User: The target is cell shape determination protein CcmA from Amphibacillus, possibly one domain of it: MLNKKKKQKVIETIIGKETVIEGNIKLPTSLRIDGKVYGEIKCEGNVYIGKHGYAEPAIEAKNIIVAGEANGNIIVSEKIQIHAGGKVSGQVQSGGLIIEEGGLFNGNSTIHTPNKHTKKSTESKNKAI

The starting antibody Fv, numbered sequentially along each chain, is: VH: EVQLVESGGGLIQPGGSLRLSCAASGFTLSNYFMSWVRQAPGKGLEWVSVISSFGRIYYADSVKGRFTISRDNSKNTLYLQMSSLRAEDTAVYYCARTRRRAFDYWGQGTMVTVSS VL: DIQMTQSPFTLSASVGDRVTITCRASQSIYHNLNWYQQKPGKAPKLLIYAASNLQSGVPSRFSGSESGTDFTLTISSLQPEDFATYYCQQYFGLPSTFGQGTKVEIK

Here is the predicted structure of the unmutated complex.
């Protein structure tokens, strides 16, 4: 568990600024995109889209951090974070959406909740394990 | 040369089941998003379902729970299993390959007629 | 769901005419709009992808443009083989949706 979590955070693949990939990318680790990717991306770790980076049409990851642009169907198990100047467009599913000042989101966002128990009644929103 | 060939259409009664096949050649099917698109006689185009390169599956609401998209990568073939068929499912069914978020290749279609 | 409203439904034109067909999206889809040509009894054929990019093998008399949520397909000089039905399609999100079609007929 701990070793897998550490490995997932490692950025083993970087797509350089002038690189254009038309193809699918599947990684057990994290991915940094400074170029353009046209294809399905599936990372067990995080996807980082740099200021000049672009990705479409589908991204599945733990977290996505966008300073550049992502477009399409985005599914993350934790958070989508859009930095200033970043742009996300499309249908997204996540555990949370963070938009920094100057970040843009256009589309639909569905927040999924991990299976957490909450105490019933109008006053309480407790987690239960 | 890229080619898509649909088969398995026919006449079926309401409530019946039918399995459509789409044989792909000239490319590896599992490297692309593959869709089914239908067209009722004299009507426009309606997207039905897609399977992604990595196997994520999506359906139009009109067919959810009744249709199942699948593929057999060893046969380079896409399938659509249709059940609980209704008259409004009557259409020509096309398979289509996705590239750059467009359907760049289509098969010739197979006709499904649902009638008593 | 994203609705695509296409106009006109039917268009009568002569060979050599400039033809324009419009498609309006119910929300912003950016450039994620495709155009297809369909002849009777045939499968659709991709003409334009990403609003304005000409598909390989498609004649240069076809062009696409966008303004906000409005998209236009233009045929600069209609040829006999261009009499067909034309569809726009958004692939910004799922379900992907098509316009209802524009039939281009001989005047």

Expert: All structures and changes in binding here are computed predictions, with no measurement to confirm them.

User: What happens with heavy-chain phenylalanine 33 to serine plus light-chain serine 28 to proline?

Expert: Computed binding goes down sharply. Phe33 in CDR-H1 rests against target Glu40, while Ser28 in CDR-L1 only grazes target Asn106. The variant cannot be placed reliably, so lost packing and a proline-constrained loop both remain possible causes. The start stays the incumbent.

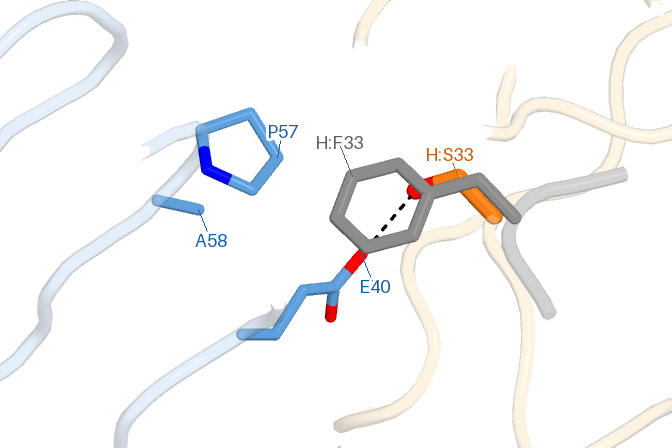
Heavy-chain phenylalanine 33 (gray) to serine (orange), with target Glu40, Pro57 and Ala58 in blue. Throughout, dashed lines are the polar contacts of just the one model drawn; the description keeps to bonds found in a majority of the models.

User: And heavy-chain serine 53 to asparagine with phenylalanine 54 to lysine?

Expert: This step is predicted to be very harmful and is dropped. In CDR-H2, Ser53 hydrogen-bonds to target Asn24, and Phe54 lies across target Asn24, Ile25, Lys26, Glu40 and Lys42. Putting lysine near two target lysines plausibly trades packing for repulsion, but there is no trustworthy model of the new complex.

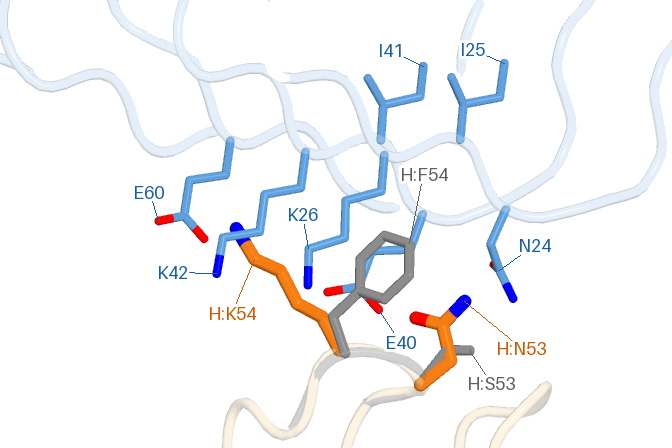
Heavy-chain serine 53 to asparagine and phenylalanine 54 to lysine, overlaid on the earlier pose near target Asn24, Lys26 and Lys42.

User: What about light-chain tyrosine 30 to arginine with leucine 94 to phenylalanine?

Expert: Computed binding goes up, making this the incumbent. In CDR-L1, Arg30 still lies against target Ser89 and Asn106, but hydrogen-bonds to Ser89 instead of Asn106. Phe94 in CDR-L3 keeps the backbone bond to target Gln91. The binder shifts: light-chain Ser28 now bonds to target Asn106, and light-chain His31 replaces heavy-chain Arg101 in bonding to target Asn71. Neither edit can be credited alone.

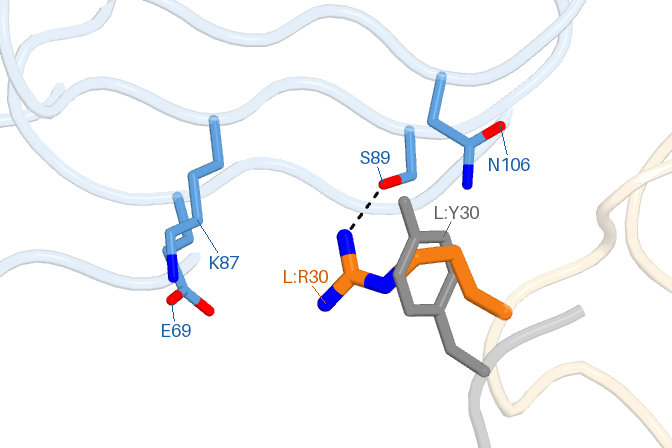
Light-chain tyrosine 30 to arginine, with target Glu69, Lys87, Ser89 and Asn106.

User: How does heavy-chain phenylalanine 54 to tyrosine fare?

Expert: It is predicted to be harmful, so Phe54 stays. Tyrosine keeps the backbone bond to target Glu40 and most of the packing, losing only target Ile41. The added hydroxyl may be costly to bury without a hydrogen-bond partner.

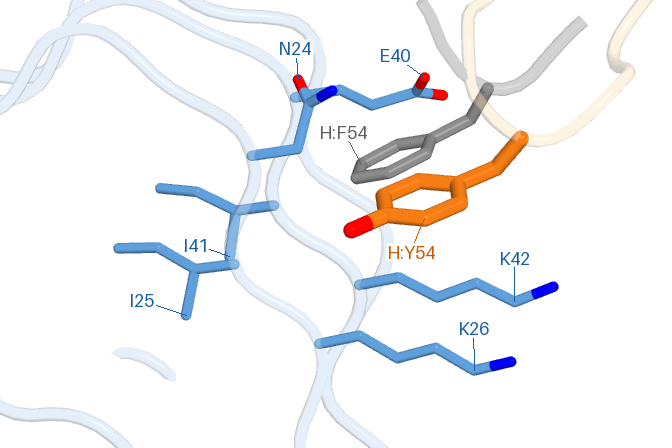
Heavy-chain phenylalanine 54 to tyrosine, with target Ile25, Lys26, Glu40 and Ile41.

User: And heavy-chain serine 53 to tryptophan with arginine 101 to alanine?

Expert: Computed binding goes far down, and the incumbent stands. Trp53 presses against target Asn24 and Glu40 but lacks serine's hydrogen bond to Asn24. In CDR-H3, Ala101 gives up arginine's contact with target Glu56. The binder also moves, and either added bulk or lost reach could be responsible.

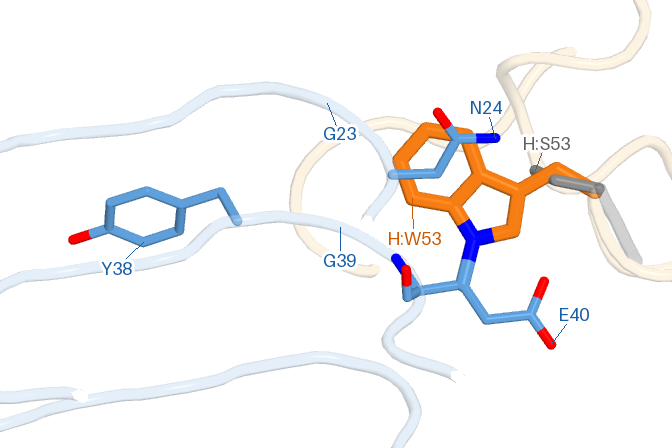
Heavy-chain serine 53 to tryptophan, with target Asn24, Tyr38 and Glu40.

User: What of heavy-chain serine 52 to asparagine with light-chain arginine 30 to threonine?

Expert: The pair is predicted to be strongly harmful and is discarded. Asn52 in CDR-H2 still hydrogen-bonds to target Glu40, but nearby heavy-chain Phe54 loses its backbone bond to Glu40 and its packing with target Asn24 and Ile25. The shorter Thr30 loses target Ser89. Either disturbance could matter.

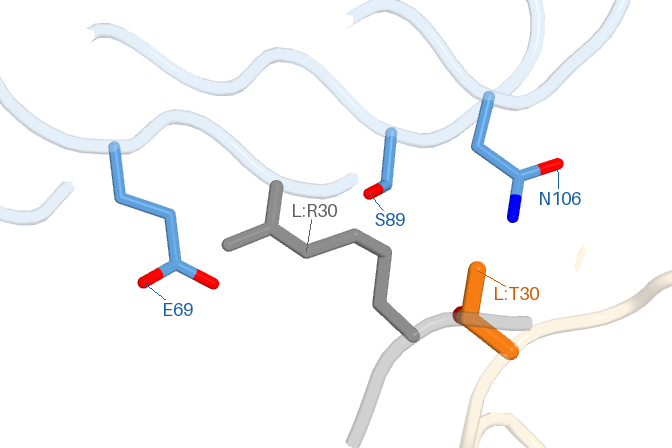
Light-chain arginine 30 to threonine, with target Glu69, Ser89 and Asn106.

User: What does heavy-chain serine 52 to phenylalanine do?

Expert: The edit is predicted to be helpful and joins the incumbent. Serine's hydrogen bond to target Glu40 gives way to a ring lying against target Glu40, Ala58 and Asn73. Even polar residues offer carbon surfaces, and covering them appears to be worth more here than that bond.

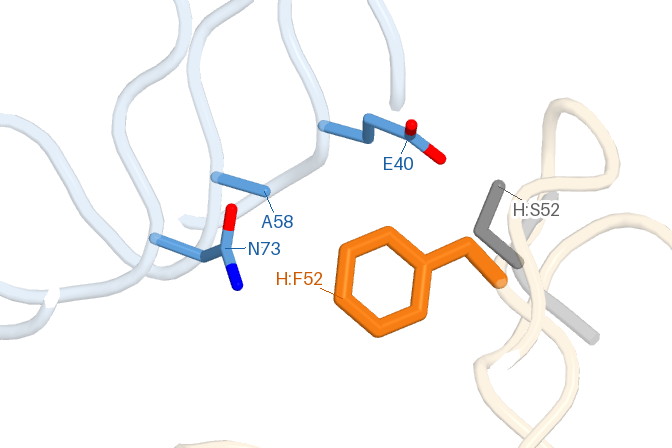
Heavy-chain serine 52 to phenylalanine, with target Glu40, Ala58 and Asn73.

User: And light-chain phenylalanine 92 to serine?

Expert: Computed binding holds about level, so the incumbent remains. Phe92 in CDR-L3 covers target Ser89, Gly90 and Gly107, whereas serine only brushes the surface. Light-chain Ser28 and Arg30 gain packing against target Asn106 and Ser89 respectively, which may compensate.

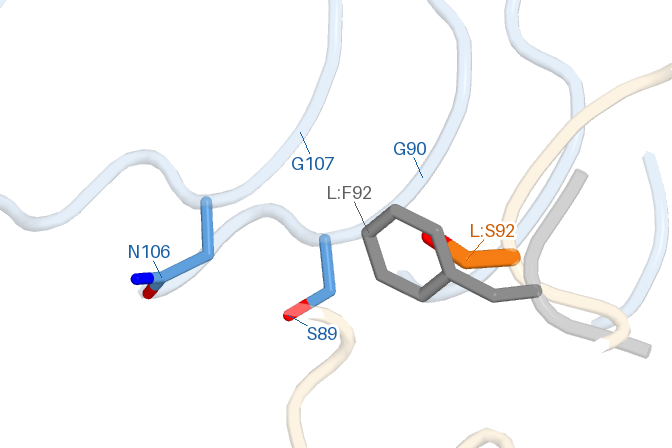
Light-chain phenylalanine 92 to serine, with target Ser89, Gly90 and Gly107.

User: How about heavy-chain phenylalanine 33 to leucine with light-chain phenylalanine 92 to leucine?

Expert: This step is predicted to be harmless but brings no gain and is not kept. Leu33 retains target Glu40 while losing Pro57 and Ala58, and Leu92 retains only target Gly90. Heavy-chain Arg100 switches its salt bridge from target Glu22 to Glu56. A level outcome could hide opposing effects.

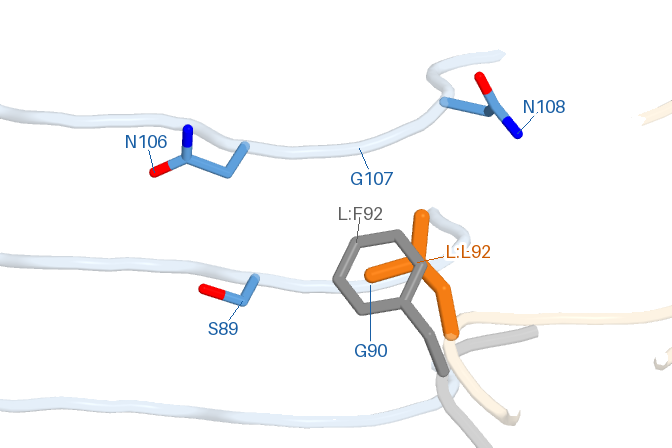
Light-chain phenylalanine 92 to leucine, with target Ser89, Gly90 and Gly107.

User: What follows from heavy-chain tyrosine 58 to aspartate?

Expert: Computed binding goes down, so Tyr58 stays. This CDR-H2 tyrosine both leans on target Asn73 and hydrogen-bonds to it. Aspartate makes no lasting contact, probably because it is too short.

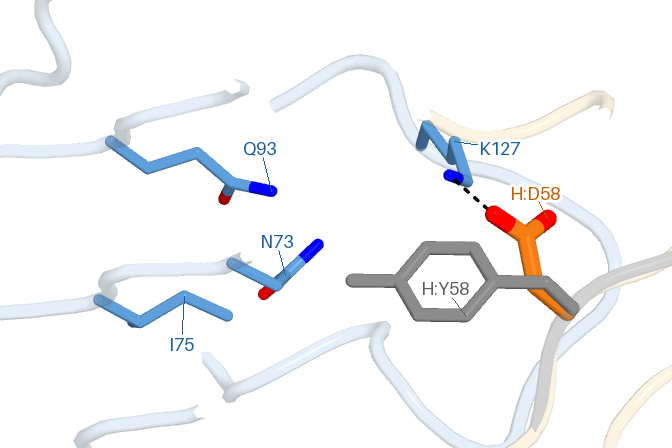
Heavy-chain tyrosine 58 to aspartate, with target Asn73, Ile75 and Gln93.

User: And heavy-chain phenylalanine 52 to lysine with phenylalanine 54 to asparagine?

Expert: Together they are predicted to be very harmful, and neither is kept. They remove both CDR-H2 rings that lie against target Glu40. Lost nonpolar packing is a reasonable guess, but the variant's placement is too uncertain to show new contacts.

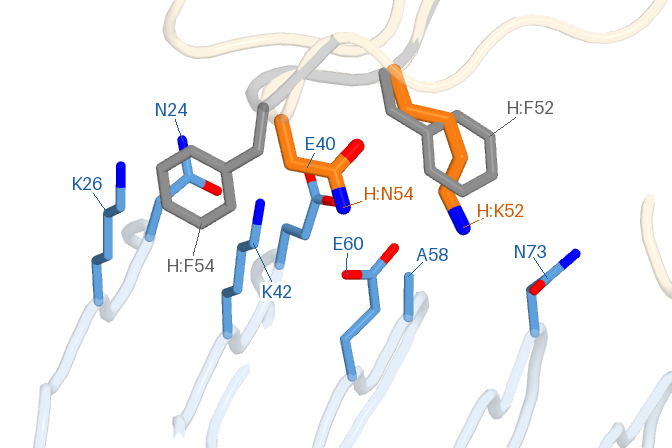
Heavy-chain phenylalanine 52 to lysine and phenylalanine 54 to asparagine, overlaid on the earlier pose near target Lys26, Glu40 and Ala58.

User: What about heavy-chain serine 53 to lysine with tyrosine 58 to histidine?

Expert: Computed binding goes down steeply, leaving the incumbent in place. Lys53 keeps the backbone bond to target Glu40 but touches target Asn24 without hydrogen-bonding, and His58 scarcely reaches target Asn73. Both edits remove a hydrogen bond, so both may contribute.

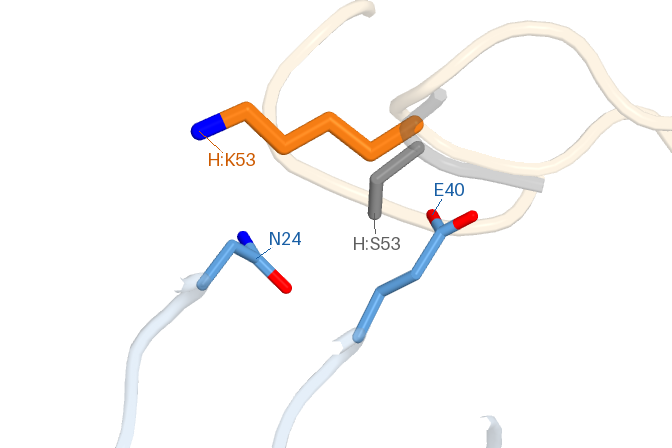
Heavy-chain serine 53 to lysine, with target Asn24 and Glu40.

User: How does heavy-chain arginine 100 to glutamate turn out?

Expert: It is predicted to be highly harmful and is dropped. Arg100 in CDR-H3 forms a salt bridge with target Glu22 and rests against target Tyr38. Glutamate loses both and puts a negative charge beside Glu22, likely turning attraction into repulsion.

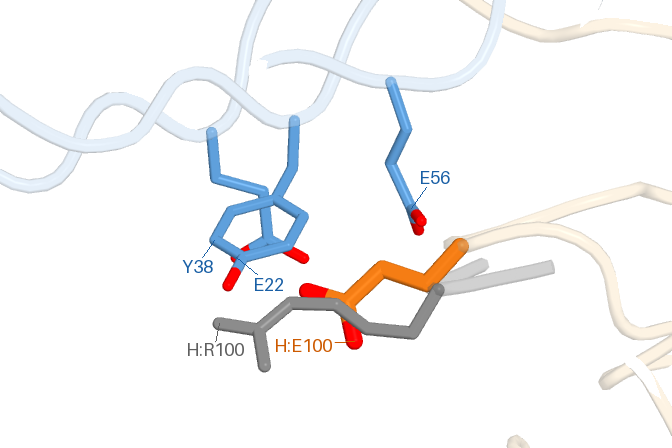
Heavy-chain arginine 100 to glutamate, with target Glu22, Tyr38 and Glu56.

User: And light-chain phenylalanine 92 to leucine by itself?

Expert: Computed binding goes up, and Leu92 enters the incumbent. It keeps target Ser89 and Gly90 and loses Gly107, so the contacts do not explain the gain. Since the same edit gives no gain alongside heavy-chain Leu33, losing Phe33 probably cancels the benefit there.

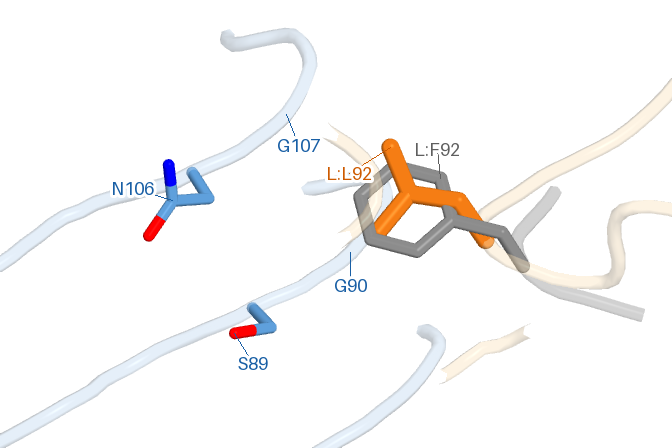
Light-chain phenylalanine 92 to leucine, with target Ser89, Gly90, Asn106 and Gly107.

User: What happens with heavy-chain serine 30 to tyrosine?

Expert: Computed binding is essentially unchanged, and the edit is not kept. Either residue at this CDR-H1 position only skims target Asn24, suggesting that it lies at the rim of the interface.

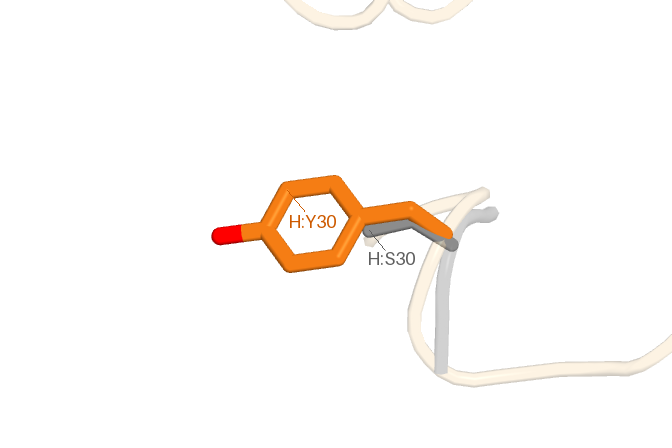
Heavy-chain serine 30 to tyrosine, with no target residue near enough to draw.

User: Which design is best overall?

Expert: It carries heavy-chain Phe52 and light-chain Arg30, Leu92 and Phe94. Its interface is confidently modelled, and its predicted binding is far better than the start's: VH: EVQLVESGGGLIQPGGSLRLSCAASGFTLSNYFMSWVRQAPGKGLEWVSVIFSFGRIYYADSVKGRFTISRDNSKNTLYLQMSSLRAEDTAVYYCARTRRRAFDYWGQGTMVTVSS VL: DIQMTQSPFTLSASVGDRVTITCRASQSIRHNLNWYQQKPGKAPKLLIYAASNLQSGVPSRFSGSESGTDFTLTISSLQPEDFATYYCQQYLGFPSTFGQGTKVEIK

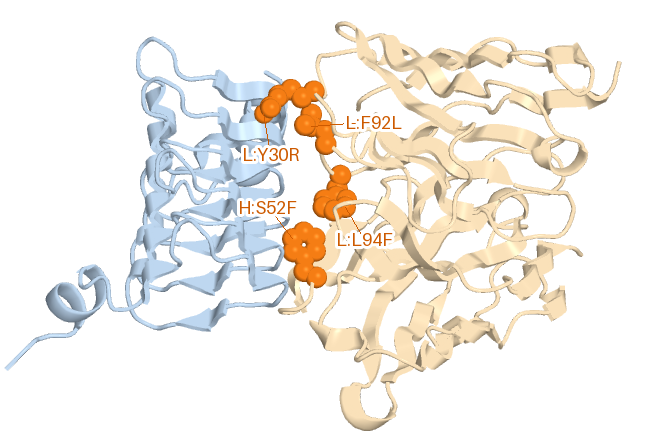
The final complex, with the target pale blue, the binder pale orange and the changed side chains as orange spheres.

User: What does this target want from a binder?

Expert: The predictions favor heavy-chain phenylalanines at 33, 52 and 54 around target Glu40, with Tyr58 reaching target Asn73. Small, hydrogen-bonding heavy-chain Ser53 appears to suit target Asn24, although its larger replacements all come paired with other edits. Heavy-chain arginines 99 to 101 complement the acidic target Glu22 and Glu56.

On the light chain, they favor leucine at 92 against target Ser89 and Gly90, and Arg30 with Phe94 as a pair. In the final model, Arg30 bonds to target Ser89 and forms a salt bridge with target Glu69, despite the nearby target Lys87.

They argue against negative charge at heavy-chain 100, a short acidic side chain at heavy-chain 58, and added polarity at heavy-chain 54, where even a hydroxyl lowers computed binding.